# A minibinder against the strand edge of a pathogenicity island protein

The binder covers a patch of strands on its target, a pathogenicity island protein, along with the loop leading into one of them. In the starting design, an 83-residue minibinder, the second strand pairs with a target strand through backbone hydrogen bonds, while the fourth helix lies across the neighbouring side chains.

Target sequence: MKQQVVITKSIVGWFNVKDVKGNLLLNIAPDVFKKHFPEVSPNISIACMELDINRIVELKDKKVSV

Starting binder: GTVYINIKPSELASEGKIFKVIKRVVAKMNGGEVEEDLARHLFDRVRAKLPSLKSVAQIALEIMRVVKEDAGYNVPFFIEDDN

A model of the two together, with the target as the first chain:
């Protein structure tokens, strides 16, 4: 099951993944983002795409954080 | 599923430019050929919503929505700043 998301880069270089209403789903460090979203250029300002909900849940469930 | 659209914000700044982007989406779905009737249909759907769309991201999401509804393709938008 897939969900539309908008990905933006914060001023400190982390990536915010939001739903279409603007609710924050994930806040991802650059190294983690590059590893899990290799299809997305790190130079984007905005990415609009679909994500599998399992990818969102899996990334949220990781206990390791910066 | 590796078809995507890479654009600048200025490419969504007018109806004419939005139509060109929609033609590129249709061409990418069809291996390079623009299906004119489909492109016009998708554009008409997006144009009907344009007064309520307040940002480049909202316009891109609407294009993605109508493409998925009417053609069944997921085509991500990657938007890089002009500068």
């Amino acid at each position: 099951m897939k969900q539309q998301v908008v990905i933006t880069k914060s001023i400190v270089g982390w990536f915010n993944v939001k739903d279409v209403k603007g609710n924050l789903l994930l806040n991802i460090a650059p190294d983690v983002f590059k590893k899990h979203f290799p299809e997305v250029s790190p130079n984007i300002s905005i990415a609009c795409m679909e994500l599998d909900i399992n990818r969102i849940v899996e990334l949220k469930d990781k206990k390791v954080s910066v | 599923g590796t078809v995507y659209i890479n654009i600048k914000p200025s490419e969504l700044a007018s109806e004419g430019k939005i139509f060109k982007v929609i033609k590129r989406v249709v061409a990418k779905m069809n291996g390079g050929e623009v299906e004119e009737d489909l492109a016009r249909h998708l554009f008409d759907r997006v144009r009907a919503k344009l007064p309520s769309l307040k940002s480049v991201a909202q316009i891109a999401l609407e294009i993605m929505r109508v493409v998925k509804e009417d053609a069944g393709y997921n085509v991500p938008f990657f938007i890089e700043d002009d500068n």

Every structure and binding outcome here is computed, not measured. Each trial modifies the baseline, meaning the best design so far.

## The fourth helix, the second strand and the scaffold

Trial 1. After Lys68Arg and Glu80Gln, the binder is predicted to hold the target about as tightly as the baseline does. Arg68 keeps the salt bridge to target Glu50, though with less packing, and Gln80 rests against target Ile44 as glutamate did. The negative charge at position 80 seems to contribute little. Neither change is kept.

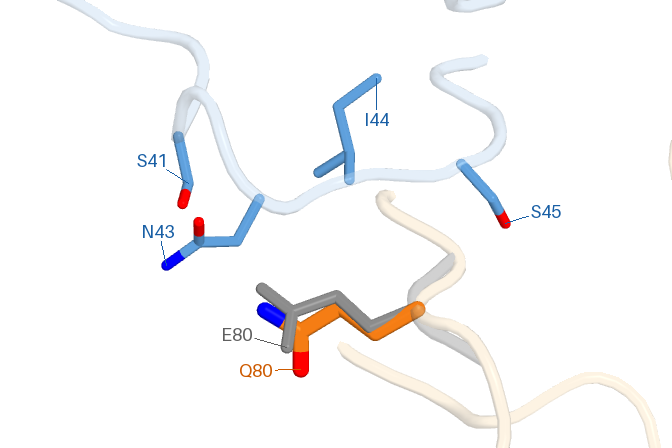
Glu80Gln beside target Ser41, Asn43, Ile44 and Ser45, with the old side chain gray, the new one orange and target residues blue. In every panel, a dashed line is a polar contact in that particular model; the text counts only contacts that most of the models share.

Trial 2. Here is the call for Tyr4Ala with Tyr73Gln: predicted binding is up. Binder position 4 lies in the first strand and position 73 in a loop. Neither engages the target consistently before or after, so the contacts do not explain the gain. Both changes enter the baseline.

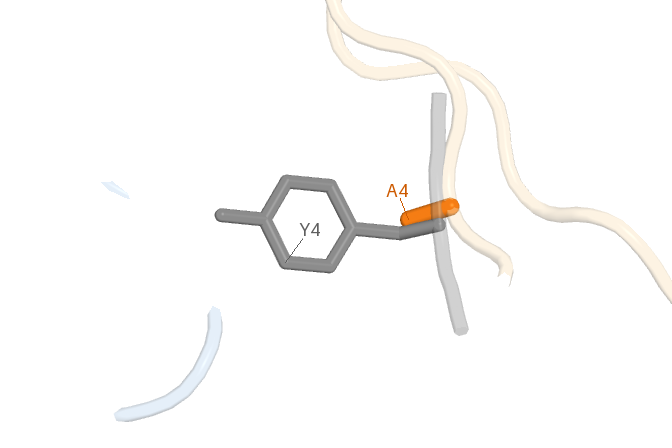
Tyr4Ala, with no target residue near enough to draw.

Trial 3. Given Glu80Tyr, the binder is expected to bind the target better. Glutamate at this second-strand position lay against target Ile44 alone, whereas tyrosine also reaches Ser41 and Asn43. The broad ring probably covers this target loop more fully, outweighing a lost backbone hydrogen bond between binder Ile79 and target Ser45. Tyr80 carries forward.

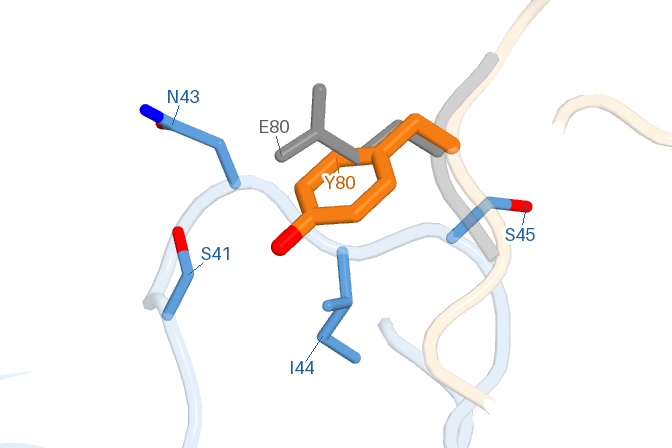
Glu80Tyr with target Ser41, Asn43, Ile44 and Ser45.

Trial 4. If Met64Arg and Tyr80Ile are applied, predicted binding drops sharply. In the baseline, the helix residue Met64 sits against target Cys48 and Met49, and Tyr80 covers the target loop. The variant cannot be placed reliably, so its contacts are unknown. A charge in a nonpolar patch, the missing ring, or both could be responsible. The baseline stands.

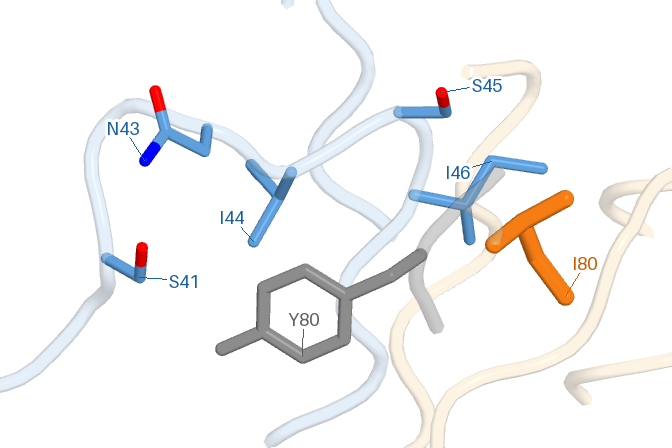
Tyr80Ile with target Ser41, Asn43, Ile44, Ser45 and Ile46.

Trial 5. Against the baseline, Lys68Asn with Tyr80Lys loses heavily on predicted binding. No trustworthy arrangement of the complex emerges. Lys68 only grazes target Glu50 in this baseline, so trading the Tyr80 ring for a flexible, charged chain seems the likelier cause, though the two are not separated. Both are dropped.

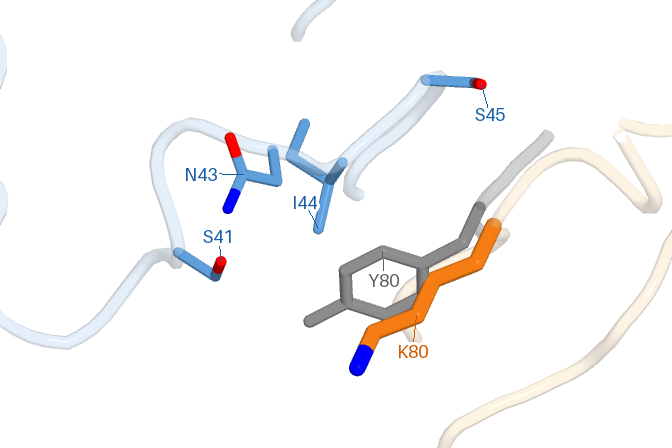
Tyr80Lys beside target Ser41, Asn43, Ile44 and Ser45.

Trial 6. After Leu61Lys and Tyr80Phe, the modelled grip is far looser than the baseline's. Leu61, on the helix, had nestled among target Gln4, Val6, Val20 and Cys48, a largely hydrophobic site where burying lysine should be costly. The variant's position on the target is uncertain, and the trial cannot say whether Tyr80 needs its hydroxyl. Neither change stays.

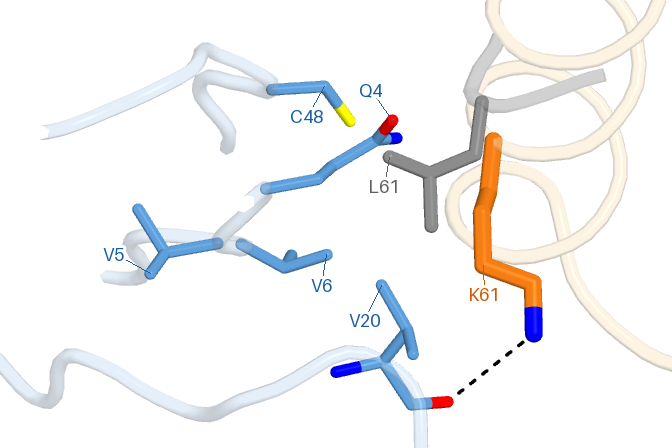
Leu61Lys among target Gln4, Val5, Val6, Val20 and Cys48.

Trial 7. The call for Ala57Ile with Tyr80Ala is that computed binding is far down. On the helix, Ile57 makes fuller contact with target Val6 and Ile46 than alanine did, but binder Leu61 loses target Val20. Ala80 merely brushes target Asn43 and Ser45. Uncovering the loop plausibly costs more than the larger helix residue returns, and Ile57 may itself disturb its neighbour. The pair is discarded.

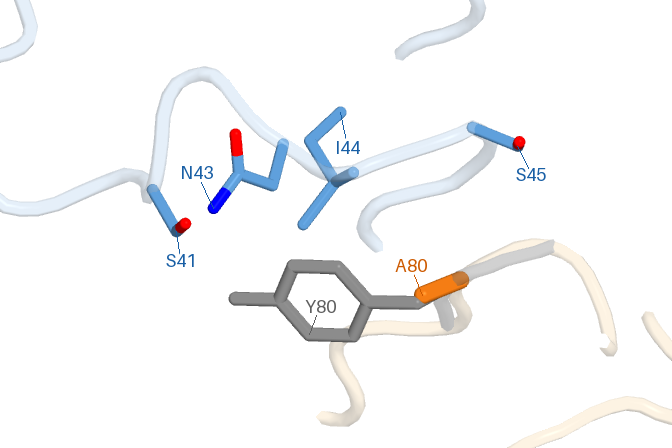
Tyr80Ala with target Ser41, Asn43, Ile44 and Ser45.

Trial 8. With Pro76Asn, the binder is predicted to bind much as before. Asn76, early in the second strand, keeps proline's contact with target Met49 and adds a hydrogen bond to the backbone of target Glu50. Elsewhere, binder Met64 gains target Gln4 while binder Phe78 loses target Ile44, so gains and losses may cancel. The baseline retains proline.

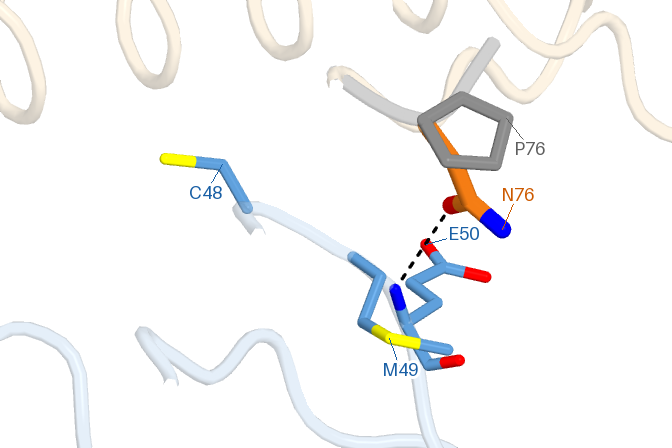
Pro76Asn beside target Cys48, Met49 and Glu50.

Trial 9. If Met64Leu and Tyr80Lys are applied, binding is expected to fall steeply. The old side chains met target Cys48 and Met49 and the target loop, respectively, but the new complex is too uncertain to read. Leucine preserves hydrophobic character, and Lys80 also featured in the large loss of trial 5, which casts suspicion on lysine without clearing leucine. Neither is adopted.

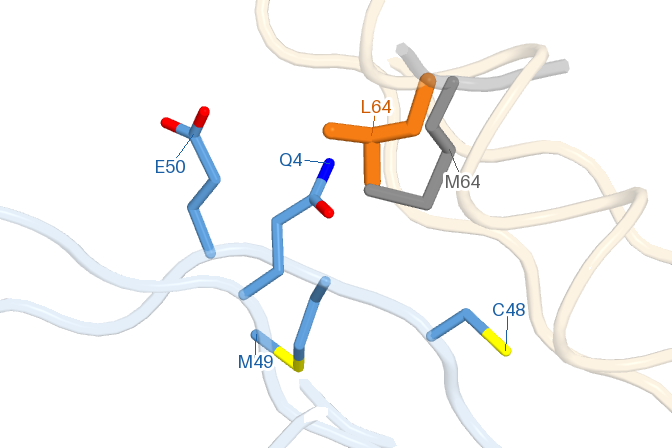
Met64Leu with target Gln4, Cys48, Met49 and Glu50.

## The second strand and its flanking loops

Trial 10. Against the baseline, Phe77Val with Asp81Trp is predicted to lose on binding. Val77 keeps the backbone hydrogen bond to target Cys48. In the following loop, Trp81 still hydrogen bonds to target Ser45, and adds a backbone bond to it and close contact with both Ser45 and Ile46. These richer contacts do not account for the loss. The baseline is unchanged.

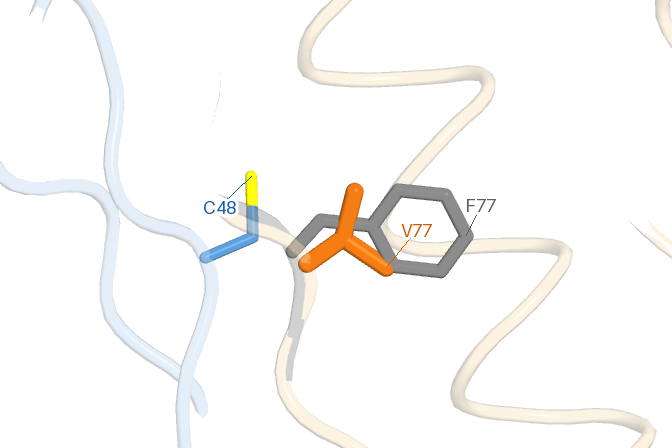
Phe77Val beside target Cys48.

Trial 11. After Asn74Ser and Pro76Asn, the binder is modelled as holding on more tightly than the baseline. In the loop before the strand, Ser74 hydrogen bonds to target Glu50, where asparagine simply leaned on it. Asn76 again touches target Met49 and bonds to the Glu50 backbone, and binder Met64 gains target Gln4. Since Pro76Asn alone tied, the gain probably needs Ser74, by itself or together with Asn76. Both are kept.

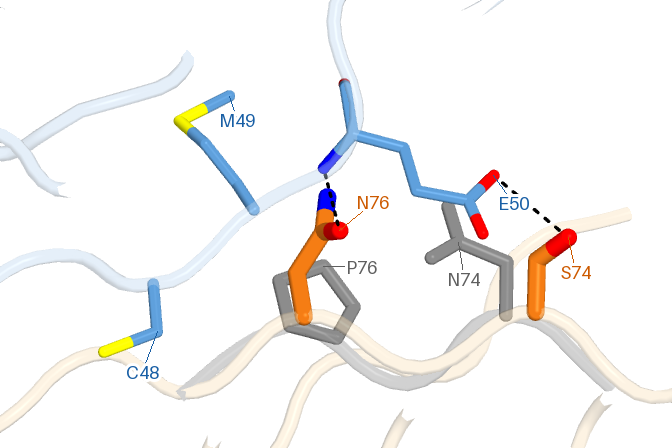
Pro76Asn and Asn74Ser with target Cys48, Met49 and Glu50.

## The outlying helices and the strand edge

Trial 12. For Phe19His, the prediction is that binding is flat. Neither side chain at this position in the binder's second helix makes lasting contact with the target, which fits the tie. Phe19 stays.

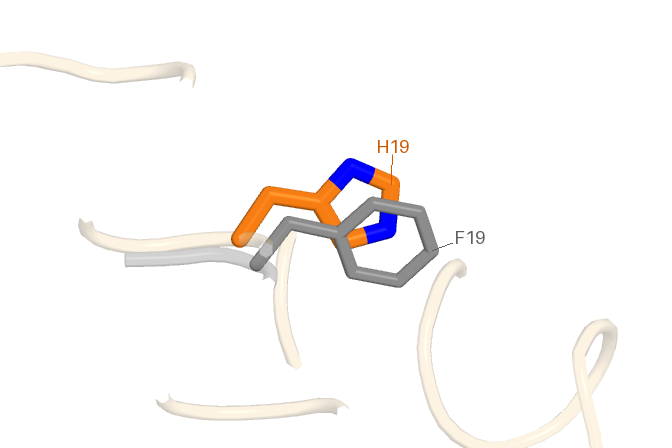
Phe19His, with no target residue within drawing range.

Trial 13. Given Val75Phe and Tyr80His, the binder is expected to bind worse. In the second strand, Val75 had skimmed target Cys48, whereas Phe75 finds no stable partner on the target. His80 retains target Ile44 but gives up Ser41 and Asn43, and binder Met64 loses target Gln4. The smaller ring may cover too little of the loop, though Phe75 could share the blame. Both are set aside.

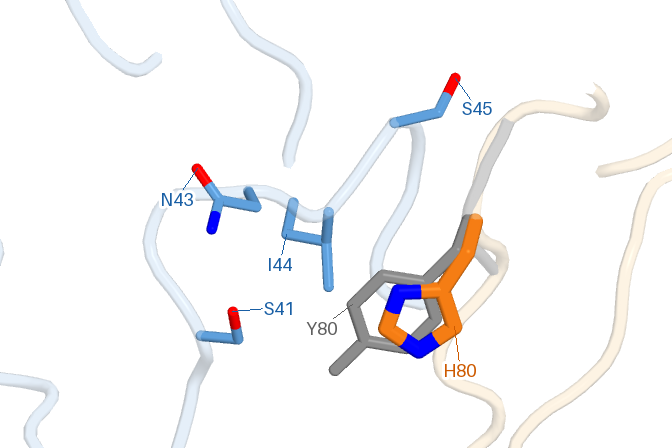
Tyr80His beside target Ser41, Asn43, Ile44 and Ser45.

Trial 14. If Pro9Ile and Glu35Arg are applied, computed binding goes up. Ile9, in the first helix, just reaches target Ser45, where proline had no regular contact. Binder loop position 35 stays out of the interface. Meanwhile, binder Val56 settles against target Ile46 and binder Ala57 against target Val6. This suggests an indirect improvement in how the fourth helix sits, which cannot be assigned to either change. Both join the baseline.

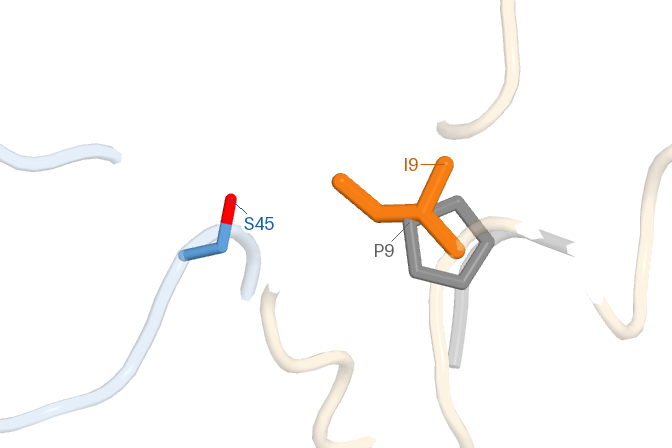
Pro9Ile near target Ser45.

Trial 15. Against the baseline, Phe78Lys with Tyr80Asn loses by a wide margin on predicted binding. Phe78 had spanned the hydrophobic target residues Val40, Ile44, Ala47 and Met49, next to the loop covered by Tyr80. The variant has no dependable placement, plausibly because charged and small polar side chains cannot replace these rings. Neither change is retained.

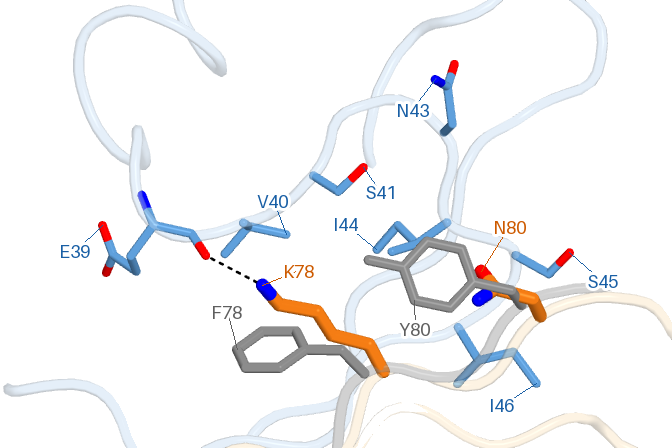
Phe78Lys and Tyr80Asn with target Glu39, Val40, Ser41, Asn43, Ile44, Ser45 and Ile46.

Trial 16. After Tyr80Leu and Asp81Thr, the predicted hold is looser than the baseline's. Leu80 still meets target Asn43 and Ile44 but misses Ser41, and Thr81 exchanges aspartate's hydrogen bond to target Ser45 for a glancing touch. Either loss could matter. The baseline stays as it is.

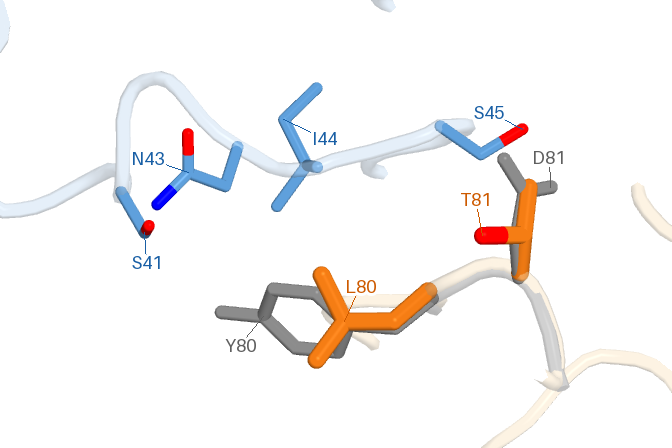
Tyr80Leu and Asp81Thr with target Ser41, Asn43, Ile44 and Ser45.

## The whole interface

The best design comes from trial 14 and carries Tyr4Ala, Pro9Ile, Glu35Arg, Tyr73Gln, Asn74Ser, Pro76Asn and Glu80Tyr. It is predicted to bind far better than the start, and its interface is modelled with confidence.

Final binder: GTVAINIKISELASEGKIFKVIKRVVAKMNGGEVREDLARHLFDRVRAKLPSLKSVAQIALEIMRVVKEDAGQSVNFFIYDDN

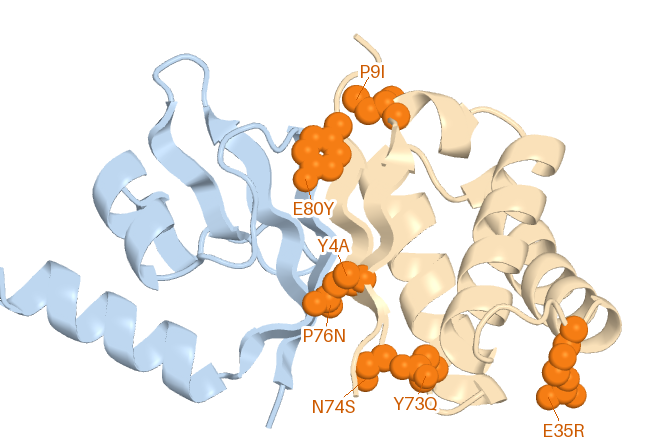
The final complex, with the target pale blue, the binder pale orange and side chains that differ from the start as orange spheres.

The predictions favor a binder strand paired with the target's edge, with backbone hydrogen bonds from binder Phe77 to target Cys48 and from binder Ile79 to target Ser45 and Ile46. On that strand they favor a large hydrophobic residue at 78 and tyrosine at 80, spread over target Ser41, Asn43 and Ile44. Glu80Tyr is the only change shown to help by itself. Every replacement of that tyrosine fares worse, although each comes with a second change.

On the fourth helix, the favored design has nonpolar residues at 56, 57, 60, 61 and 64, facing target Val6, Val20, Ile46, Cys48 and Met49. Polar groups suit the margins: binder Asp81 bonds to target Ser45, and binder Lys68 and Asn76 engage target Glu50. Ser74 is favored alongside Asn76, though its own hydrogen bond is not among the final contacts.

The predictions argue against charged residues at binder positions 61, 64 and 78, and against small or charged ones at 80, with the caution that most of this evidence comes from paired changes. They also warn against judging by contacts alone, since added contacts can accompany a loss and changes away from the interface can bring a gain.